# Minibinder substitutions against a bacterial GNAT acetyltransferase

The target was a bacterial acetyltransferase (GNAT) family protein.

Target sequence: MKETNDSIIIKSAETDEELCGRGYVHCTAWKEAYRGIVCDRYLDTMTVEATTARARQFPENTLVARDKEKVVGFAVYGPSRDEDLTNAGEVVAIYVLSEYYGRKIGYRLMNEAISRLKEYDTIFVWVLEKNERAIRFYQRYGFEFDGCKKEWNLGTPVTIVRMILIDPSRNLC

Starting binder sequence: DDQYEQVKYLREQLPDTFDKIMELSKDPEESKENRLKAEKELYKLIEEKYGKDIAQMVMALYRGEF

Modelled complex:
Amino acid sequence: MKETNDSIIIKSAETDEELCGRGYVHCTAWKEAYRGIVCDRYLDTMTVEATTARARQFPENTLVARDKEKVVGFAVYGPSRDEDLTNAGEVVAIYVLSEYYGRKIGYRLMNEAISRLKEYDTIFVWVLEKNERAIRFYQRYGFEFDGCKKEWNLGTPVTIVRMILIDPSRNLC
Amino acid sequence: DDQYEQVKYLREQLPDTFDKIMELSKDPEESKENRLKAEKELYKLIEEKYGKDIAQMVMALYRGEF
């Protein structure tokens, strides 16, 4: 490591610039993640303007990963939106720009999100069944499939699957 | 008749439509509860006018569910 300032900081989003950065990462990383799963024409329907507007509309419980002033990853977390789980938290979204893969940024974002959700007995995620990279990441972190599935239309039918983490406090040590 | 061009157009209009729904709600604090209601209203408006498939395609990324 030379004289570059490449230290990554994980923090709550506090500024409009950080929310715009979430918007940029959302649009960019989502397209990178879903390439080969859904068609390019569907991917092209998403714009940075739209994801930035979303970030400003719902800024709560947003974590960003920053390389200096550049947001390179984000996570959104909160109470479970699913009614079949009691005392459960959710990691709603987690994305890292592909040029930042392999630097444990996703792990650090997840670790902080889990810390913010430590009051819950379980934490879950929903993930496209065909998103093998994300599933391997969640499995390495400690998530397991719980058997729940939904179908969604992203230009073609896709299946999303739920994965749960039981006793999340063990991952904080 | 091109569903992807329609989805793109609708996504470009979402921020303005959301703001109009919030303006009509007259919630002076713009509470998270009311913002969630506006999101549900957006979904229903798109579903009613364009059908379930278009609504799912438009709203999937907007809701951040994946």

All structures here were modeled, so every effect on binding is a prediction rather than a measurement.

## The Gln57 and Arg54 side of the target

Swapping in Phe18Gly/Asp19Tyr left a weaker predicted binder. In binder helix 1, Phe18 had rested against target Gln57 and Phe58, whereas glycine only grazed Gln57, and Tyr19 found no lasting partner. Losing the ring probably cost contact surface, and glycine also tends to loosen helices.

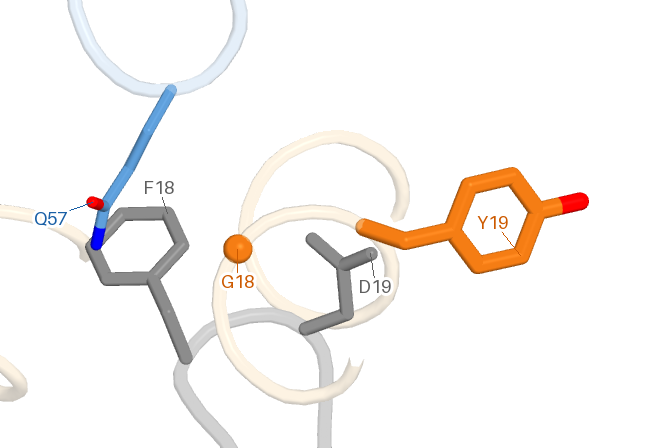
Phe18Gly/Asp19Tyr beside target Gln57, with the old binder overlaid on the new pose, old side chains gray, new ones orange and target residues blue. Throughout, dashed lines are the polar contacts of just the one model drawn; only those that persist from model to model count as bonds in the text.

Owing to Leu36Met/Glu65Ile, the modeled complex weakened sharply and had no reliable pose. Leu36 in binder helix 2 had leaned on target Phe58, while Glu65 in the C-terminal tail had only brushed the target. Either substitution could have been responsible.

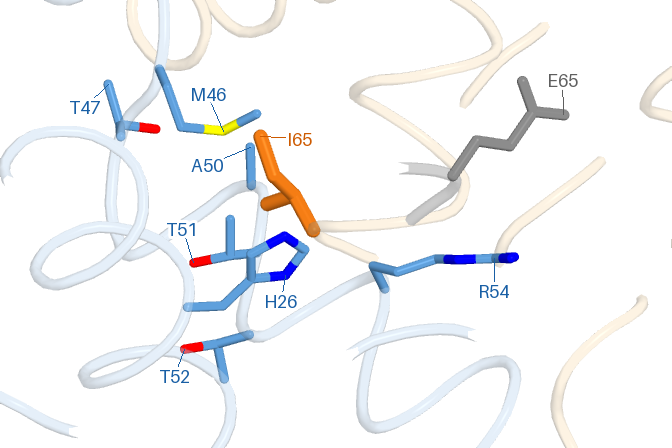
Glu65Ile overlaid on the earlier pose, with target His26, Met46 and Arg54 among the residues drawn.

For the Arg35Thr/Arg63Thr variant, predicted binding deteriorated. Binder Arg35 had formed a salt bridge with target Glu60, hydrogen-bonded to the Gln57 backbone and lain against Phe58. Short, uncharged threonine kept only the Phe58 contact, a loss that Thr63 in helix 3, now touching target Arg54, apparently could not offset.

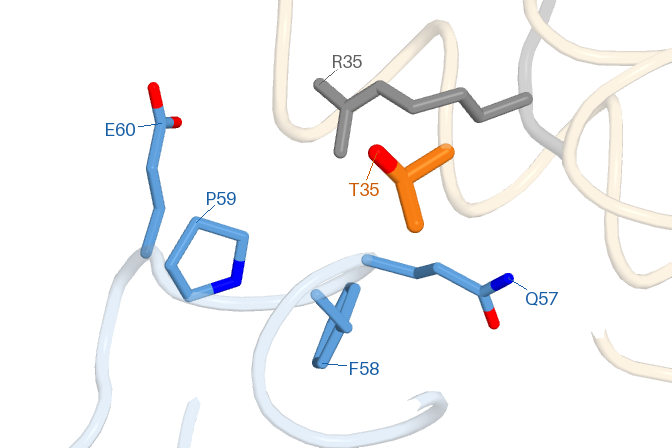
Arg35Thr with target Gln57, Phe58, Pro59 and Glu60.

Introducing Glu39Arg/Glu65Asp gave a much weaker predicted binder that could not be placed with certainty. Glu39 in binder helix 2 had paired with target Arg54, so reversing its charge plausibly turned attraction into repulsion. The effect of shortening the tail's acidic side chain could not be separated out.

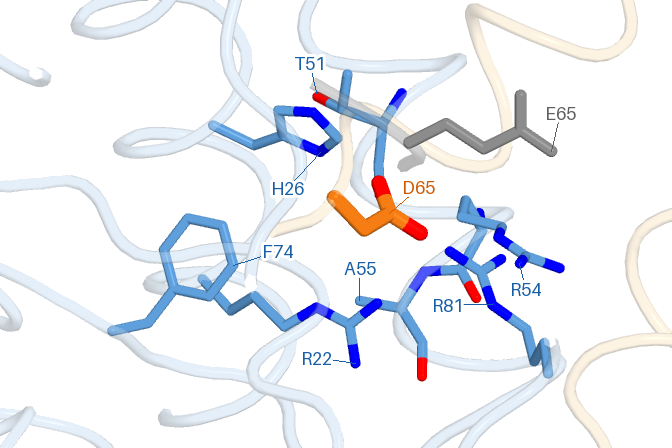
Glu65Asp overlaid on the earlier pose, with target Arg22, Arg54 and Arg81 among the residues drawn.

With Arg35Ile/Arg63Trp, the computed complex weakened greatly and the binder shifted. Like threonine, Ile35 touched target Phe58 but lost the polar links to Gln57 and Glu60. Trp63 lay against target Arg54, and its bulk may have contributed to the displacement.

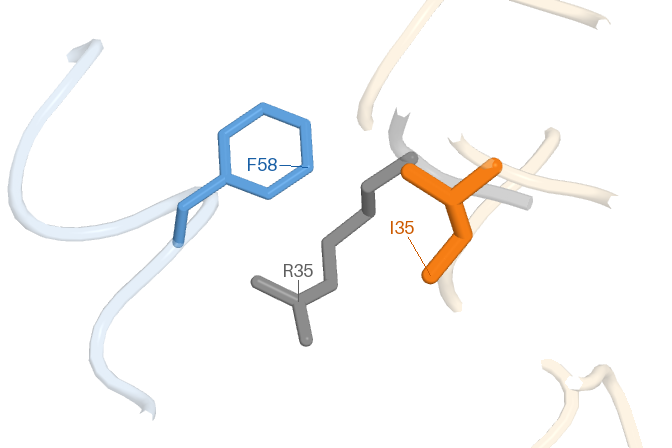
Arg35Ile and target Phe58, with the old binder overlaid on the new pose.

## The Asn153 and Tyr42 side of the target

For the Glu39Ser/Gln56Thr variant, binding probably deteriorated severely, as no dependable pose emerged. Binder Ser39 lacked the charge to pair with target Arg54. In helix 3, Gln56 had hydrogen-bonded to target Trp152 and the Asn153 backbone, and threonine may have been too short to do the same.

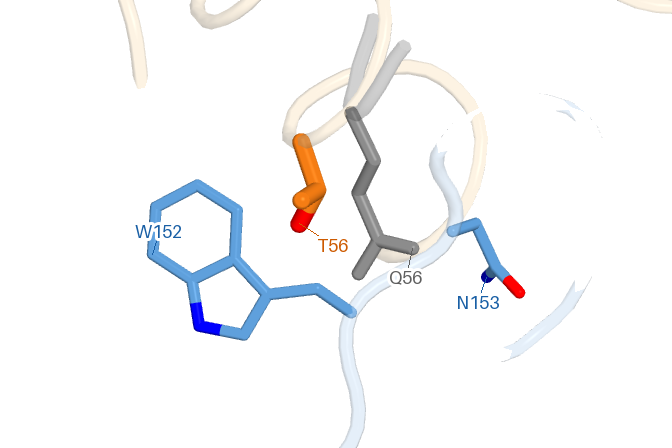
Gln56Thr with target Trp152 and Asn153.

Swapping in Asp53Glu/Met57Leu left the binder far weaker in prediction, and its pose moved. Met57 in binder helix 3 had reached across target Tyr42, Asn153, Leu154 and Gly155, whereas branched leucine met only Leu154. Binder Glu53 retained a hydrogen bond to Asn153, now involving backbone, but lost aspartate's snug contact there. This patch seemed sensitive to side-chain shape.

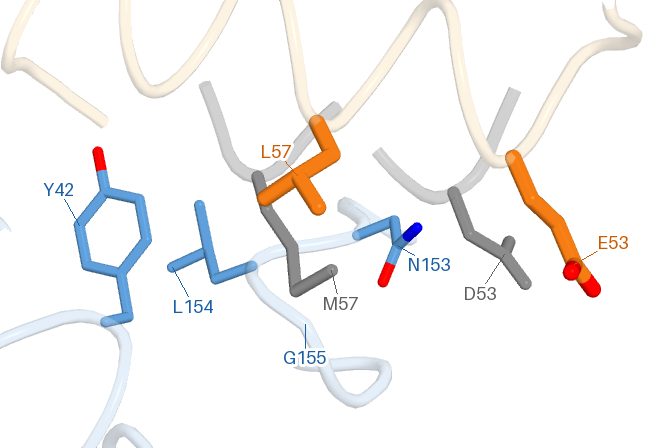
Met57Leu/Asp53Glu with target Tyr42, Asn153, Leu154 and Gly155.

Owing to Tyr4Phe/Arg35Tyr, the modeled complex weakened drastically, leaving its geometry uncertain. Tyr4 in binder helix 1 had nestled among target Cys39, Arg41, Tyr42 and Gly155. Phenylalanine removed only its hydroxyl, so the loss of Arg35's charge opposite target Glu60 was at least as plausible a cause.

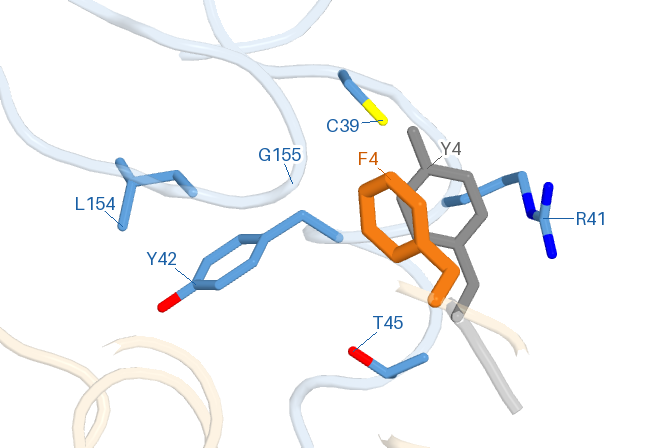
Tyr4Phe with target Cys39, Arg41, Tyr42, Thr45, Leu154 and Gly155.

## The binder's tail and helix 1

For the Arg63Ser/Glu65Arg variant, predicted binding improved, and this became the best design so far. Both original binder residues had only skimmed the target. Ser63 made a backbone hydrogen bond with target Arg81 and touched Trp152. Arg65 formed a salt bridge with target Asp82 and lay along Trp126 and Ile160, despite the like charge of nearby Lys150. Removing a positive charge near target Arg54 and Arg81 may also have helped.

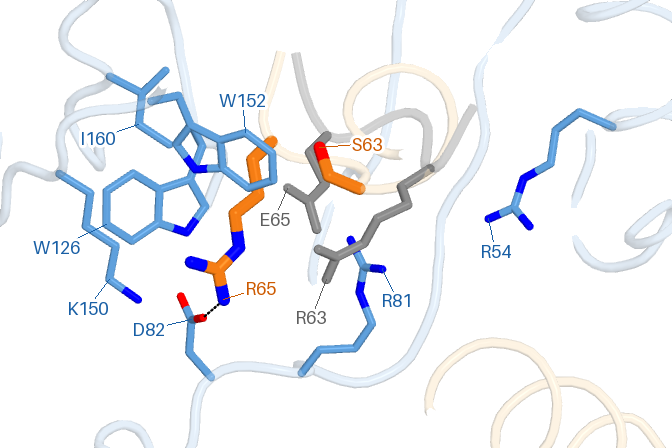
Glu65Arg/Arg63Ser with target Arg54, Arg81, Asp82, Trp126, Lys150, Trp152 and Ile160.

Adding Glu39Leu/Arg65Leu to that design left a much weaker predicted binder without a credible pose. Leucine could replace neither the salt bridge from binder Glu39 to target Arg54 nor that from binder Arg65 to target Asp82, which likely explained the drop.

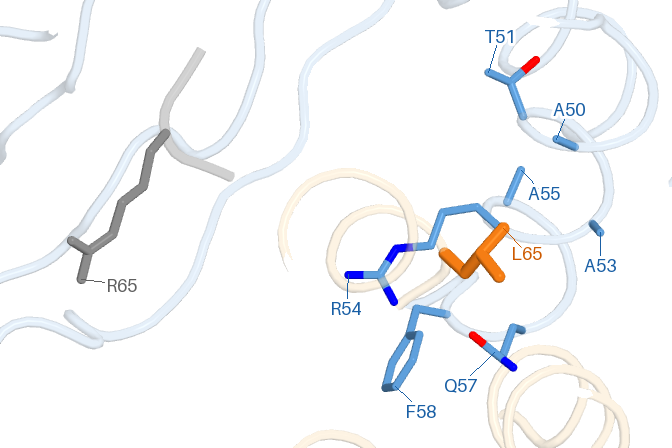
Arg65Leu overlaid on the earlier pose, with target Ala50, Arg54 and Phe58 among the residues drawn.

With Gln6Leu/Arg65Glu, the computed complex weakened. Binder position 6 had no persistent target contact either way. The restored Glu65 paired with target Arg54 and Arg81 and touched Val92, abandoning Asp82, Trp126 and Ile160. New salt bridges thus did not guarantee a gain, perhaps because arginine had engaged the more useful site.

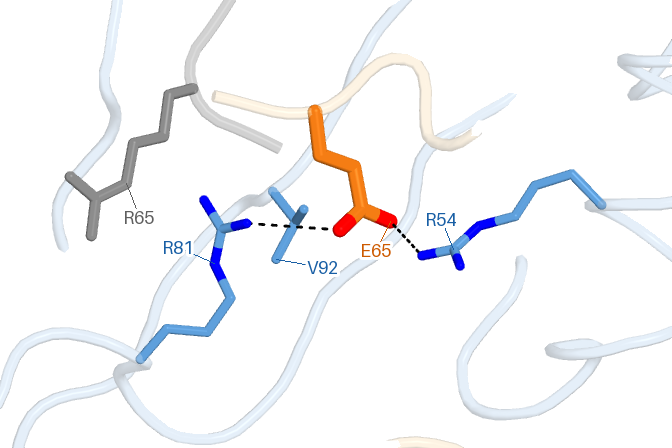
Arg65Glu with target Arg54, Arg81 and Val92, the old binder overlaid on the new pose.

For the Tyr4Asp/Ser63Asn variant, binding probably deteriorated steeply, and the binder's position was unresolved. Aspartate lacked the broad ring with which binder Tyr4 had covered target Tyr42, Thr45 and their neighbors. Asn63 may also have fitted less well than serine beside target Arg81 and Trp152.

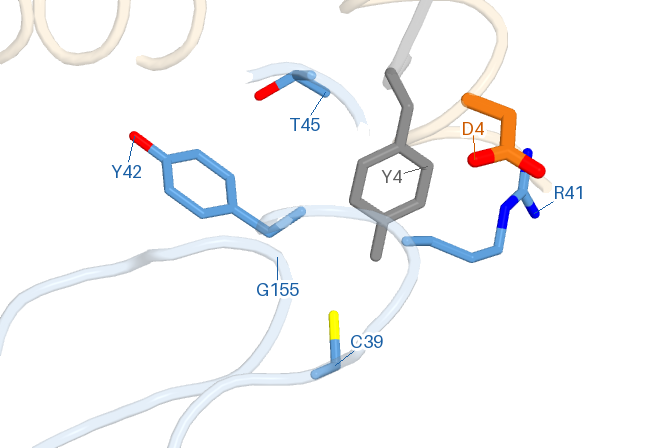
Tyr4Asp overlaid on the earlier pose, with target Cys39, Arg41, Tyr42, Thr45 and Gly155.

## Helices 1 and 3 of the binder

Swapping in Pro15Ile/Ala60Asn made a stronger predicted binder, which was carried forward as the best design so far. Binder Pro15 had by then only grazed target Ala53, whereas isoleucine sat against Ala50 and Ala53 and made a backbone hydrogen bond with Gln57. A larger nonpolar side chain plausibly suited these small alanines. In helix 3, position 60 moved its contact from target Trp152 to Leu154, and binder Asp19 gained a hydrogen bond to Gln57. Neither substitution was tested alone.

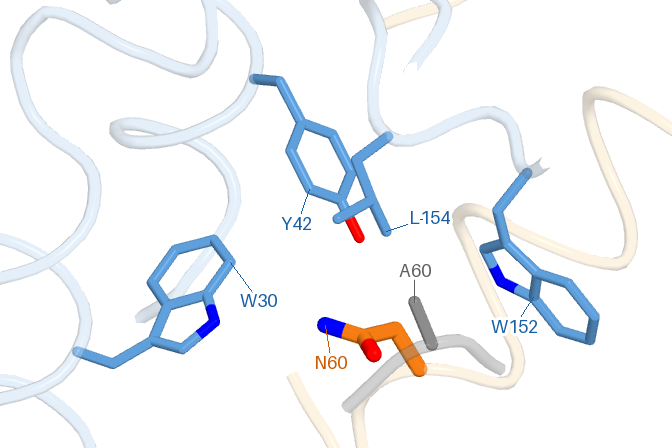
Ala60Asn with target Trp30, Tyr42, Trp152 and Leu154.

Owing to Met57Gln/Leu61Pro, the modeled complex weakened greatly. Binder Gln57 kept methionine's neighbors but lost the backbone hydrogen bond with target Tyr42. Leu61 had touched target Met46, Ala50, Thr51 and Arg54, while proline met His26, Trp30 and Met46. Proline may have distorted helix 3, since binder Tyr62 and Arg65 also lost contacts.

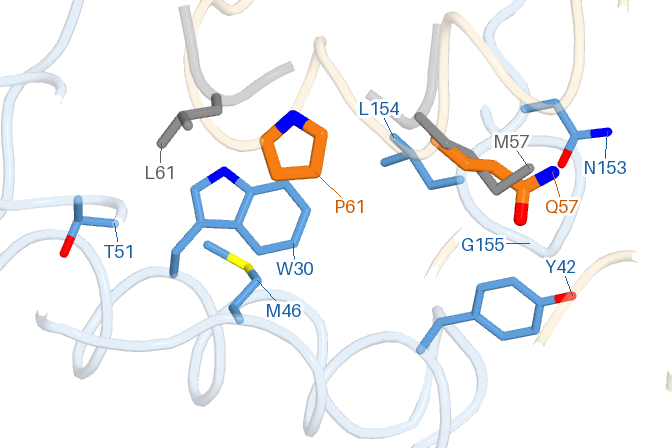
Met57Gln/Leu61Pro with target Trp30, Tyr42, Met46, Thr51, Asn153, Leu154 and Gly155.

For the Asp1Gln/Lys8Arg variant, predicted binding persisted essentially unchanged, and the substitutions were not kept. Binder Gln1 gave up a salt bridge with target Arg41, while Arg8 stayed on target Thr45 and added a hydrogen bond to the Asp44 backbone. The loss and gain may have canceled, or both may have mattered little.

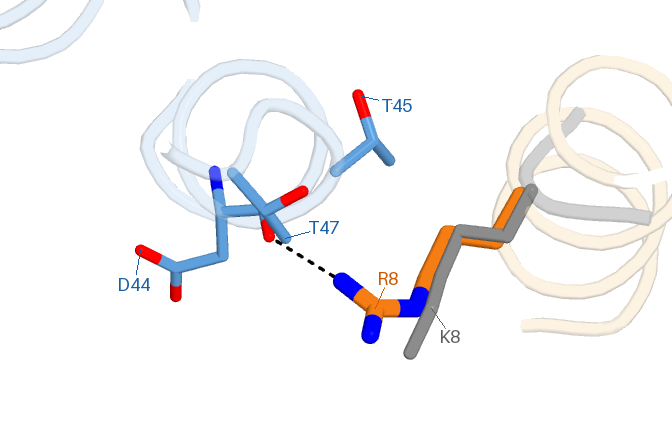
Lys8Arg with target Asp44, Thr45 and Thr47.

Introducing Leu45Met/Met59Glu gave a stronger predicted binder and a new best design so far. Binder position 45, in helix 2, stayed clear of the target. In helix 3, Glu59 came to rest on target Trp152, where methionine had made no lasting contact. Binder Leu36 regained target Phe58, but Arg11 lost its hydrogen bonds to target Tyr42 and Thr45, so the contacts only partly explained the gain.

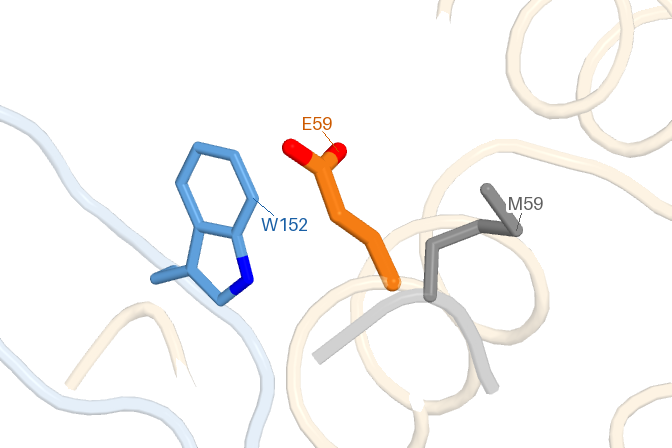
Met59Glu with target Trp152.

## The complete interface

The best design overall carried Pro15Ile/Leu45Met/Met59Glu/Ala60Asn/Arg63Ser/Glu65Arg. It was predicted to bind far better than the starting design, with a well-defined modeled interface.

Final binder sequence: DDQYEQVKYLREQLIDTFDKIMELSKDPEESKENRLKAEKELYKMIEEKYGKDIAQMVENLYSGRF

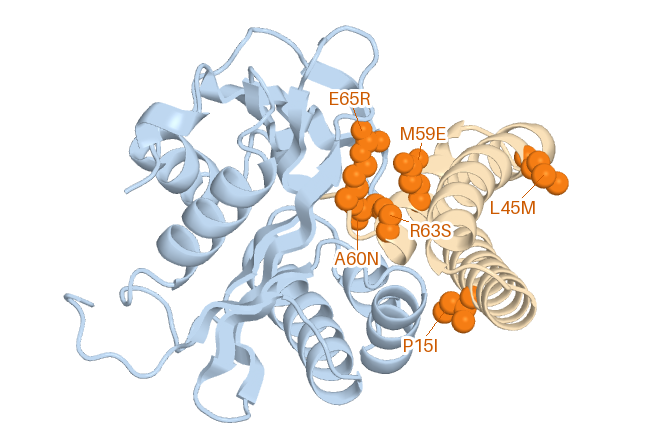
The whole final complex, with the target pale blue, the binder pale orange and side chains differing from the start as orange spheres.

Because substitutions came in pairs, preferences at single positions remained inferences. Along target Ala50 to Glu60, the predictions favored nonpolar binder residues flanked by complementary charges: Ile15 on the alanines, Phe18, Leu36 and Tyr62 on Phe58, Arg35 facing Glu60, and Glu39 facing Arg54.

Around target Tyr42 and Trp152 to Gly155, they favored aromatic Tyr4, flexible Met57, and polar Asp53, Gln56, Glu59 and Asn60, with Leu61 on nearby Met46. Binder Phe66, never varied, sat among target Trp126, Leu128, Trp152 and Ile160. Small Ser63 with Arg65 was the preferred combination near the C-terminus, although their initial contacts with target Arg81 and Asp82 did not persist in the final model.

The predictions argued against removing the charge at binder position 35 or 39, stripping the ring from position 4 or 18, replacing Met57, and putting proline at position 61.